The target is a co-chaperone protein HscB homolog from Myxococcota.

Target sequence: MDPFETLALPRRFGLDLKLAEARHLELSKTLHPDRYVGAPPNERRLALSRAVEVNEAWRALRDPIKRAEAILRLSGLEAEVGETREPKPSGAFLMEVMEAREALEEAKASRDAARVEGVVREARAQLGDAERALARAIDPVLDQGGGAAELRAAIPLLGRLRYAARLLEEARNAEDDLM

Starting binder sequence: MNDELYQELVELLKNLPDSDFKKASGQLVAVVKQIMENASEDYLIEVIAALISFSSKYYDPAAKNPDARERKEFLDDLIDRAQDRLEEVREERQ

Backbone model:
């Protein structure tokens, strides 16, 4: 399934998410089960199947990890994409992640809400940086008609995005636990 | 199997805005898990479309209502689980 085609969006990492959400909402309203009460059974079934497909596409594109995975798979890299298939990020990046996790654990142990908030802020910044790096690695290649060979360089950057997202989730959970 | 369980799902979804969230969400998880055990492709499509319909009612682009956001996130997670199961069912047919 091509989620970009389903939502009539360009295949790009740097999507206009407000536009994507608006198209998802518009399609979902026209495919709402309430609109097909009393419709012929086959027409209703097709509409419900389409509503499920539209929602699958939206959920694949709203998450930057899933969005990057979709682009790379559609570009012929399916066998190289997935947490268990991908190489680890660079040692320097992994050290940064480890330092951030140690800072989070110390803040949690001391029950220091301000320090936990600081880790959340840093994790969010790292997530933004990883997203921008992916956009720079993917979108110019797609604009120039490039394929798998050129896009393979984005795979380590997807790994960075995965680690940043996990750190942010951990930091937010720690923040919620202190409330 | 299908009629009673689907009716229970819809009733729980209708009452979710006014229910104790912890209790209602637990009941919804239980019902959806039971549905997923033996559901046909067509039945899963029915269930997922219903979940999508009710989740859309909590859409809040300004993020002003934390109760609405909590309920939408929960339903979206259920939708994700049911869609994973639908993909499994489709693969079993191949």
């Amino acid at each position: 399934m091509d989620p970009f085609e389903t939502l009539a969006l360009p295949r790009r990492f740097g999507l206009d998410l407000k536009l994507a959400e608006a198209r998802h909402l518009e399609l979902s309203k026209t495919l709402h089960p309430d609109r097909y009460v009393g419709a012929p059974p086959n027409e209703r079934r097709l509409a419900l199947s389409r509503a499920v497909e539209v929602n699958e596409a939206w959920r694949a594109l709203r998450d930057p990890i899933k969005r990057a995975e979709a682009i790379l798979r559609l570009s012929g890299l399916e066998a190289e994409v997935g947490e268990t298939r991908e190489p680890k990020p660079s040692g320097a990046f992994l050290m940064e992640v480890m330092e951030a996790r140690e800072a989070l654990e110390e803040a949690k142990a001391s029950r220091d809400a301000a320090r936990v908030e600081g880790v959340v802020r840093e994790a969010r910044a790292q997530l933004g940086d990883a997203e921008r790096a992916l956009a720079r690695a993917i979108d110019p290649v797609l604009d120039q008609g490039g394929g798998a060979a050129e896009l393979r360089a984005a795979i380590p950057l997807l790994g960075r995005l995965r680690y940043a997202a996990r750190l942010l989730e951990e930091a937010r959970n720690a923040e919620d636990d202190l409330m | 199997m299908n009629d009673e369980l689907y009716q229970e799902l819809v009733e729980l979804l209708k009452n979710l805005p006014d229910s104790d969230f912890k209790k209602a969400s637990g009941q919804l998880v239980a019902v959806v898990k039971q549905i997923m055990e033996n559901a046909s492709e067509d039945y899963l499509i029915e269930v997922i479309a219903a979940l999508i319909s009710f989740s859309s009612k909590y859409y809040d682009p300004a993020a002003k209502n934390p109760d609405a956001r909590e309920r939408k996130e929960f339903l979206d997670d259920l939708i994700d689980r049911a869609q994973d199961r639908l993909e499994e069912v489709r693969e079993e047919r191949q």

All structures and binding outcomes described here are computed predictions, not measurements.

The first design puts valine in place of Ser56 and aspartate in place of Lys57, both in binder helix 3, and is predicted to be affinity-enhancing. Neither original residue has a lasting contact with the target. Val56 now rests against the target's Leu25 and Lys29, plausibly burying nonpolar surface that serine could not, while Asp57 only grazes the target's His32. Both changes are kept.

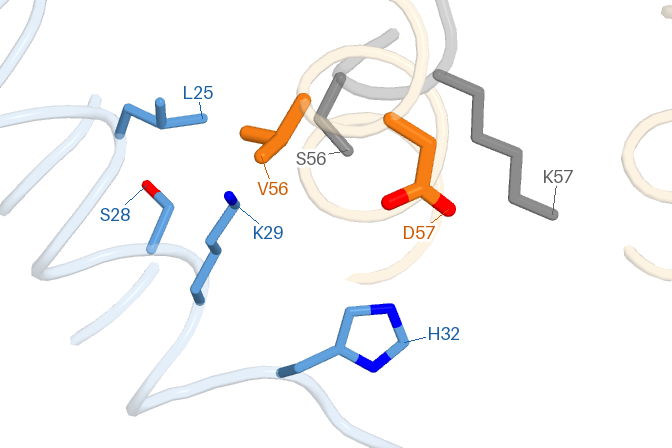
Valine in place of Ser56 and aspartate in place of Lys57 near the target's Leu25, Ser28, Lys29 and His32, with old side chains gray, new ones orange and target residues blue. Only one of the repeated predictions is pictured each time, with dashes for its possible hydrogen bonds; the text goes by what most predictions agree on, which may be fewer bonds.

A binder with phenylalanine in place of Ala49, tryptophan in place of Ile52 and glutamine in place of Ser53 is a far weaker predicted hit than the best design so far. The original helix 3 residues lie against the target's Leu48, Asn55, and His32 and Pro33, respectively. All three replacements are larger, and no reliable complex emerges, which suggests crowding. The changes are dropped.

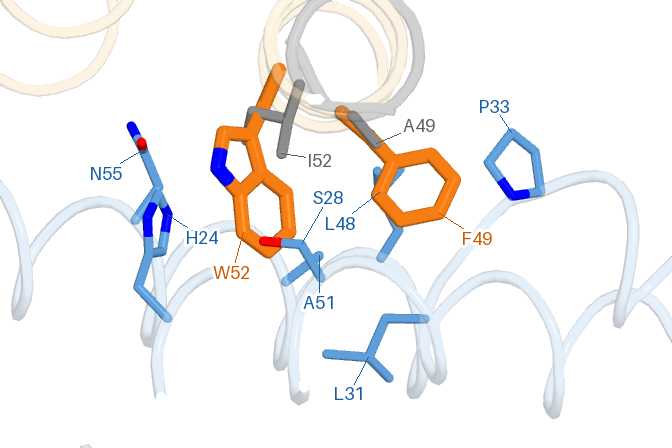
Tryptophan in place of Ile52 and phenylalanine in place of Ala49, with the target's Pro33, Leu48 and Asn55.

With phenylalanine in place of Tyr6 and glycine in place of Ser53, the modelled interaction gains strength. Position 6, in helix 1, stays off the interface. Ser53 sat against the target's His32 and Pro33, whereas Gly53 makes a backbone hydrogen bond to that histidine. Removing the side chain may let the helix approach more closely. This becomes the best design so far.

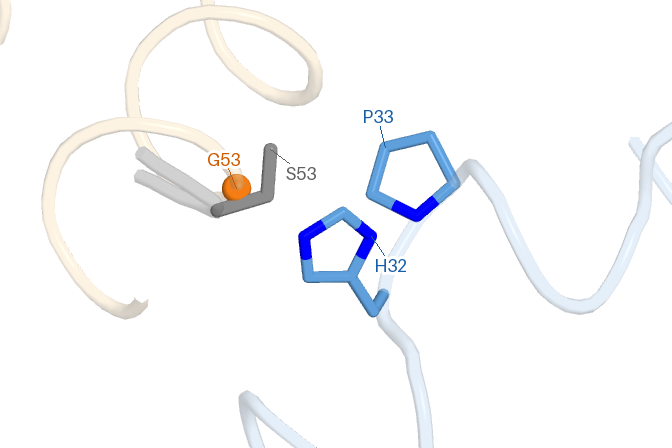
Glycine in place of Ser53, beside the target's His32 and Pro33.

The complex with glutamate in place of Val29 and isoleucine in place of Leu75 is expected to be about as tight as that of the best design so far. These positions, in binder helices 2 and 4, make no persistent target contact before or after, which fits the unchanged result. Neither change is retained.

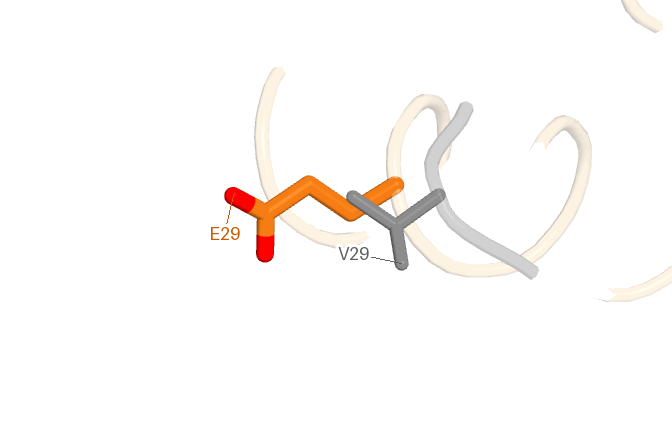
Glutamate in place of Val29, with no target residue near enough to draw.

Should the binder take tyrosine in place of both Ile45 and Ile48, and proline in place of Asp80, the target is predicted to be held far more weakly. The isoleucines cover the target's Leu48 and Val52, and Asp80 forms salt bridges with its Arg59 and Arg62. The variant yields no trustworthy binding arrangement. Bulky rings may fit the nonpolar patch poorly, while proline removes a charge and could distort helix 4. All three are discarded.

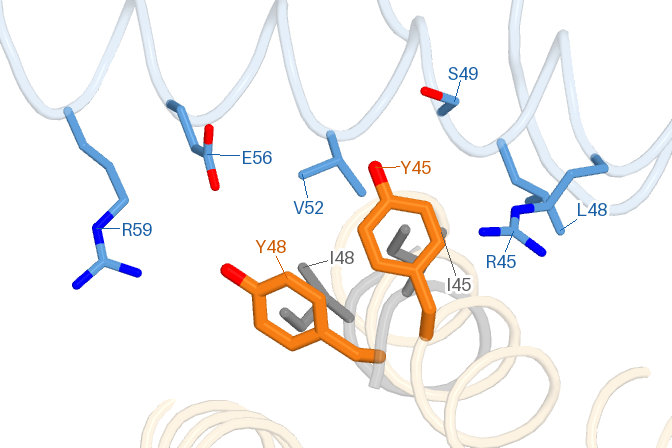
Tyrosine in place of Ile45 and Ile48, near the target's Leu48, Ser49 and Val52.

Aspartate in place of Glu46, glutamate in place of Asp57 and leucine in place of Arg90 are together classed as strongly affinity-reducing in the prediction. Asp46 keeps the salt bridge to the target's Arg44 and adds one to its Arg45. However, Glu57 gives up the hydrogen bond that Asp57 by now makes to the target's His32 and approaches its like-charged Asp34. Leu90 loses a salt bridge to the target's Glu56. These costs may outweigh the gain, and the design is set aside.

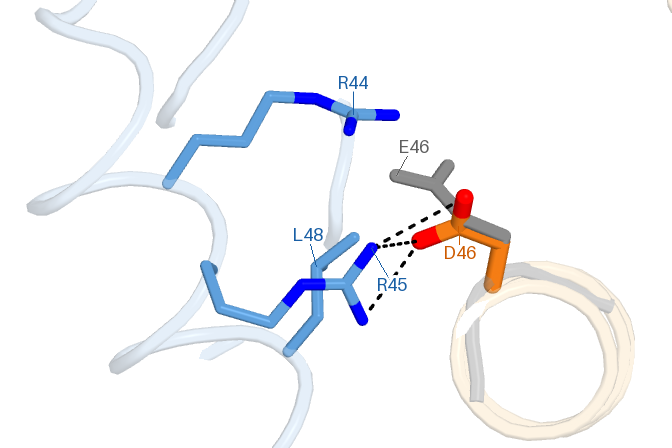
Aspartate in place of Glu46, with the target's Arg44, Arg45 and Leu48.

A binder with histidine in place of both Ile45 and Glu46 is a much weaker computed hit. His45 touches the target's Val52 instead of its Leu48. His46 lies on that leucine but, lacking a negative charge, forfeits the bridge to the target's Arg44. Helix 4 gains links to the target's Arg59, yet hydrogen bonds to its His32 and Asn55 disappear. Neither histidine is kept.

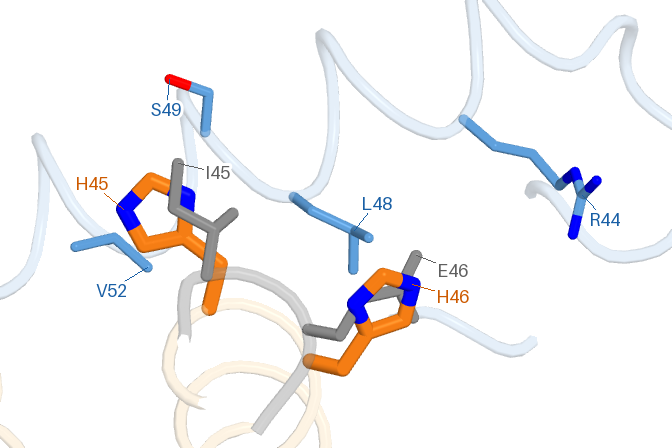
Histidine in place of Ile45 and Glu46, near the target's Arg44, Leu48 and Val52.

With lysine in place of each of Glu46, Ile52 and Asp84, the predicted interaction loses much of its strength. The two acids paired with the target's Arg44 and Arg59, and Ile52 packed against its Asn55. The variant cannot be placed with confidence, probably because positive charges now face arginines and intrude on a packed surface. The lysines are rejected.

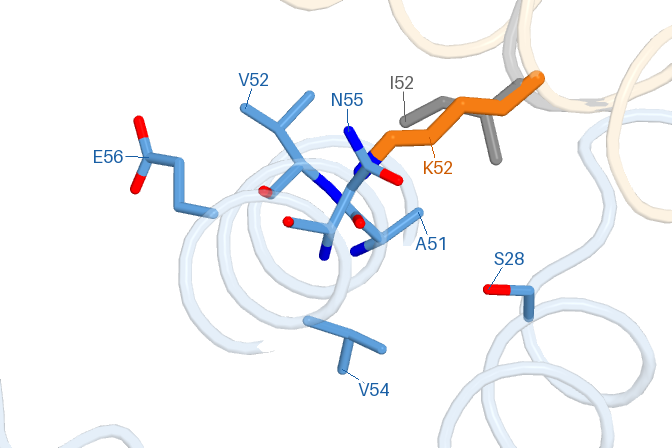
Lysine in place of Ile52, laid onto the earlier design's pose near the target's Ala51, Val52 and Asn55.

The complex with threonine in place of Ile79 and glutamate in place of Gln83, both in helix 4, is modelled as roughly as tight as before. Either residue at 79 only brushes the target's Asn55. Glu83 keeps a hydrogen bond to that asparagine and gains a salt bridge to the target's Arg59, but loses a hydrogen bond to the backbone of its Val52. The exchange appears even, and the best design so far stands.

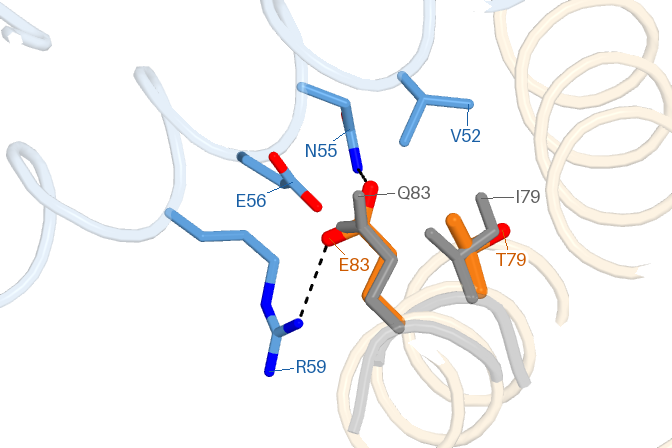
Glutamate in place of Gln83 and threonine in place of Ile79, with the target's Val52, Asn55 and Arg59.

Should the binder adopt glutamine in place of Val10, serine in place of Tyr59 and methionine in place of Gln83, the target is expected to be held more tightly. Position 10 is off the interface, and Ser59 touches the target's Leu25 as tyrosine did. Met83 trades hydrogen bonds for packing across the target's Val52, Glu56 and Arg59, where a flexible nonpolar chain may suit the side-chain carbons. The binder's Val56 also reaches the target's Ser28. No single change can be credited, and all three carry forward.

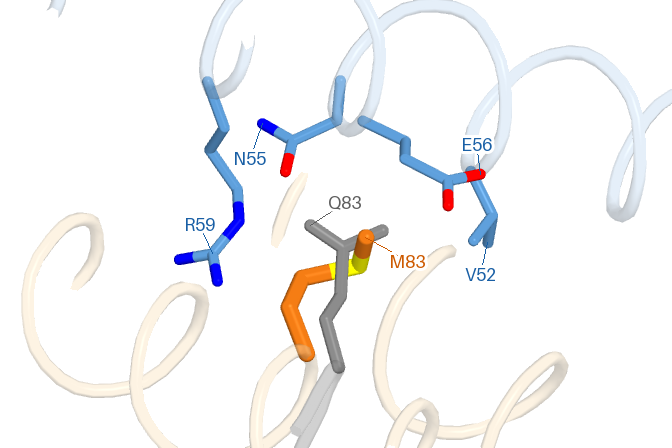
Methionine in place of Gln83, among the target's Val52, Asn55, Glu56 and Arg59.

Valine in place of Ile52, glutamine in place of Asp57 and glutamate in place of Asp80 make a design predicted to be sharply affinity-reducing. The binder's Val52 still meets the target's Asn55, but Gln57 and Gly53 both lose their hydrogen bonds to its His32. Glu80 bridges to the target's Arg59 but no longer to its Arg62. Contacts with the target's Leu25 and Lys29 also thin out, suggesting that this end of helix 3 loosens. The changes are dropped.

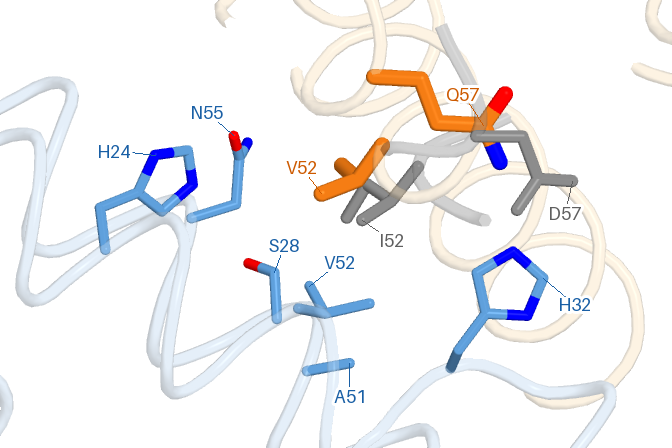
Valine in place of Ile52 and glutamine in place of Asp57, near the target's His32 and Asn55.

A binder with histidine in place of Glu46 and alanine in place of Asp80 is a weaker predicted hit than the best design so far. His46 again settles on the target's Leu48 instead of pairing with its Arg44, while Ala80 scarcely reaches its Arg59 and abandons its Arg62. A new bridge from the binder's Asp42 to the target's Arg45 apparently cannot make up for the two lost acids, so both are restored.

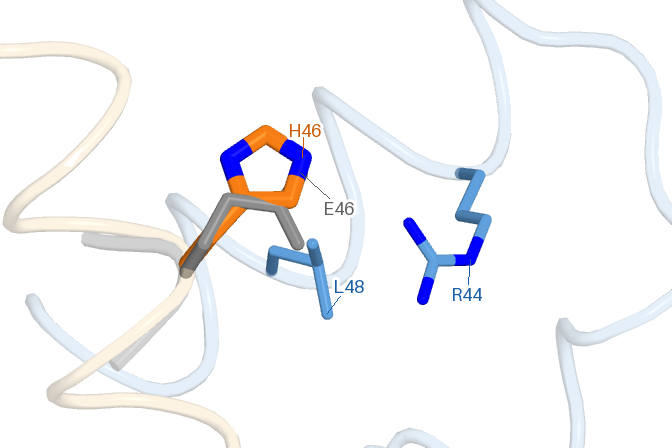
Histidine in place of Glu46, beside the target's Arg44 and Leu48.

With serine in place of Ala49 and glutamate in place of Asp57, the computed interaction loses strength. Ser49 keeps its contact with the target's Leu48 and adds a hydrogen bond to that residue's backbone. Glu57 preserves the bond to the target's His32 this time, but again comes near its Asp34. Charge repulsion, or the cost of burying a hydroxyl, could explain the decline. Neither change stays.

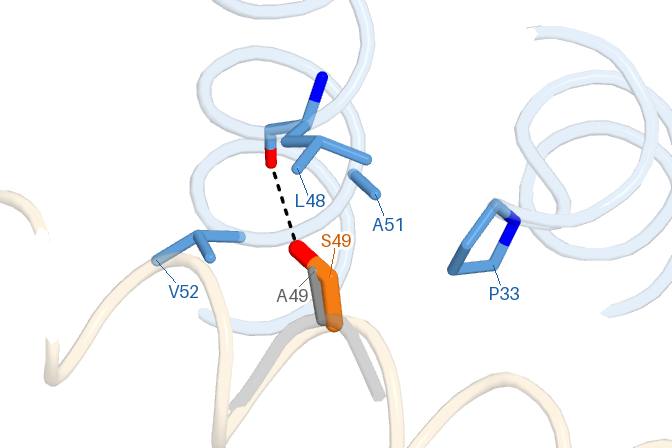
Serine in place of Ala49, with the target's Pro33, Leu48, Ala51 and Val52.

The complex with glutamine in place of Glu46, methionine in place of Ala50 and valine in place of Leu86 is predicted to be less tight. Neutral Gln46 loses the salt bridge to the target's Arg44, a likely cost. Positions 50 and 86 lose faint contacts with the target's Pro33 and Val52, and the binder's Ile45 slips off the target's Leu48. The design is not pursued.

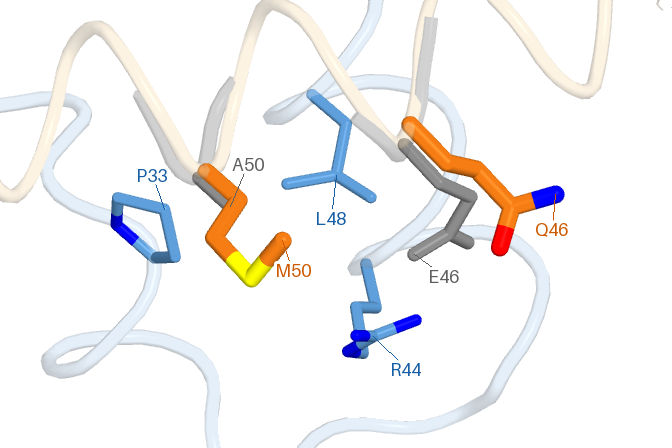
Glutamine in place of Glu46 and methionine in place of Ala50, near the target's Pro33, Arg44 and Leu48.

Should the binder carry isoleucine in place of Ser59 and tyrosine in place of Asp80, its modelled hold on the target weakens. Ile59 adds the target's Lys29 to its contact with Leu25, but the binder's Val56 loses that leucine. Tyr80 lies against the target's Arg59 and hydrogen-bonds to its Arg62, which may be a poor substitute for charge pairing. The binder's Met83 also leaves the target's Val52. Both changes are discarded.

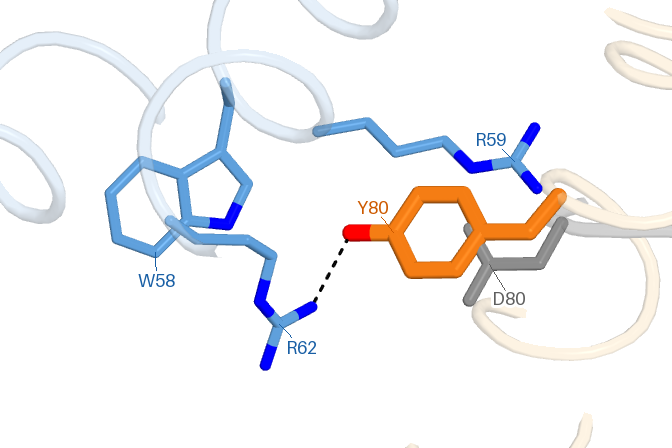
Tyrosine in place of Asp80, with the target's Trp58, Arg59 and Arg62.

Leucine in place of Ala49 with glutamate in place of Asp80 is classed as strongly affinity-reducing by the prediction. Leu49 still touches the target's Leu48, but the binder's Ile48 loses the target's Val52, as though the larger side chain props the surfaces apart. Glu80 once more pairs with the target's Arg59 and misses its Arg62. The best design so far is unchanged.

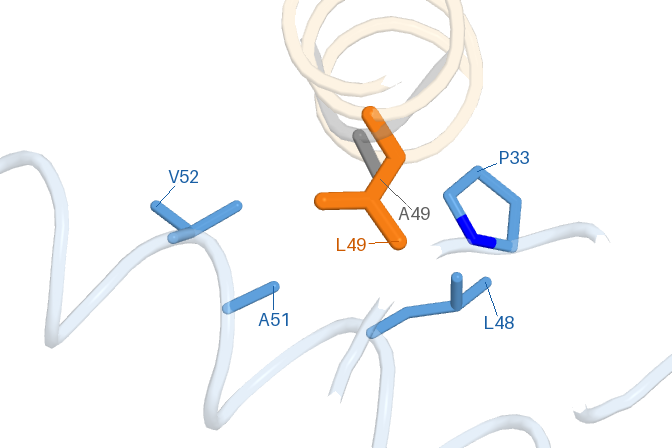
Leucine in place of Ala49, among the target's Pro33, Leu48, Ala51 and Val52.

A binder with glutamine in place of Ile45, alanine in place of Ile79 and histidine in place of Leu86 is expected to be a far weaker hit. Ile45 spanned the target's Leu48 and Val52, whereas polar Gln45 reaches only the valine. Ala79 loses a faint contact, and His86 remains marginal. The binder's Ala49 also leaves the target's Leu48, and Asp57 loses its bond to the target's His32, so the disturbance seems to spread along helix 3. None of the changes is kept.

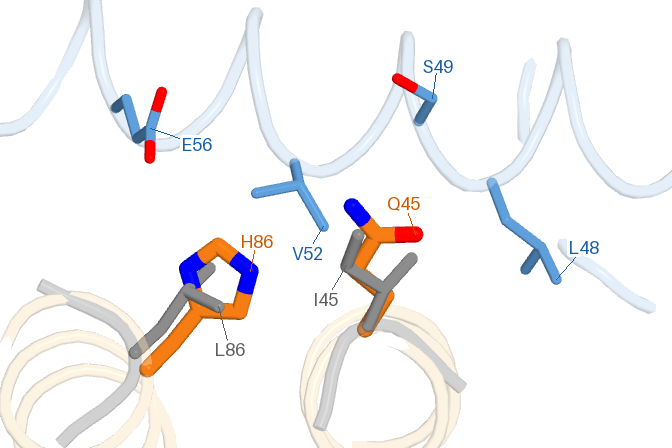
Glutamine in place of Ile45 and histidine in place of Leu86, near the target's Leu48, Val52 and Glu56.

With valine in place of Ile48 and methionine in place of Arg90, the predicted interaction loses strength. Val48 still rests on the target's Val52, though with a smaller side chain. Uncharged Met90 gives up the salt bridge to the target's Glu56, as leucine did. Either change could be responsible, and both are dropped.

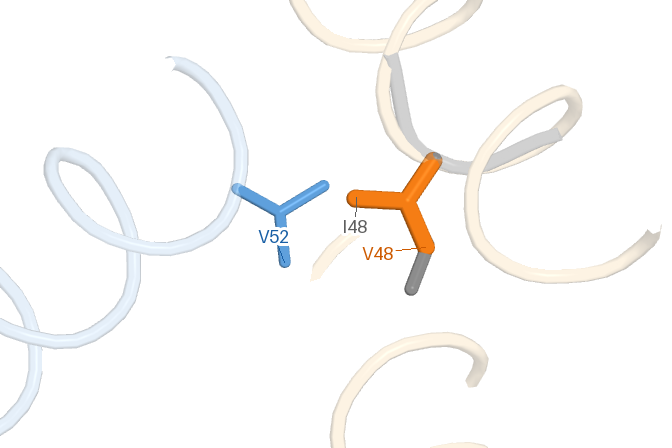
Valine in place of Ile48, beside the target's Val52.

The best design overall is therefore the tenth, which combines Phe6, Gln10, Gly53, Val56, Asp57, Ser59 and Met83. It is predicted to bind far better than the starting binder, with a confidently modelled interface.

Final binder sequence: MNDELFQELQELLKNLPDSDFKKASGQLVAVVKQIMENASEDYLIEVIAALIGFSVDYSDPAAKNPDARERKEFLDDLIDRAMDRLEEVREERQ

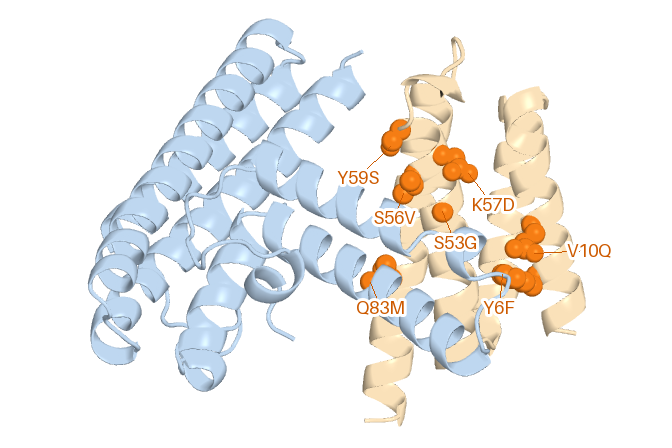
The final complex, with the target pale blue, the binder pale orange and side chains that differ from the start as orange spheres.

Since the changes came in groups, preferences at single positions remain inferences. The predictions favor a closely fitted binder helix 3, with Ile45, Ile48 and a small Ala49 covering the target's Leu48 and Val52, and Ile52 against its Asn55. Further along, they favor Gly53 and a short acid, Asp57, at the target's His32, with Val56 and Ser59 by its Leu25. On helix 4, nonpolar Met83 suits the surface formed by the target's Val52, Glu56 and Arg59.

Around this packing, the predictions favor complementary charges: binder Glu46 for the target's Arg44, Asp80 for its Arg59 and Arg62, Asp84 for its Arg59, and Arg90 for its Glu56. They weigh against bulky or polar replacements at binder positions 45 to 52 where these pack on the target, against neutralizing or reversing the paired charges, and against lengthening the aspartates at 57 and 80, even when the charge is preserved.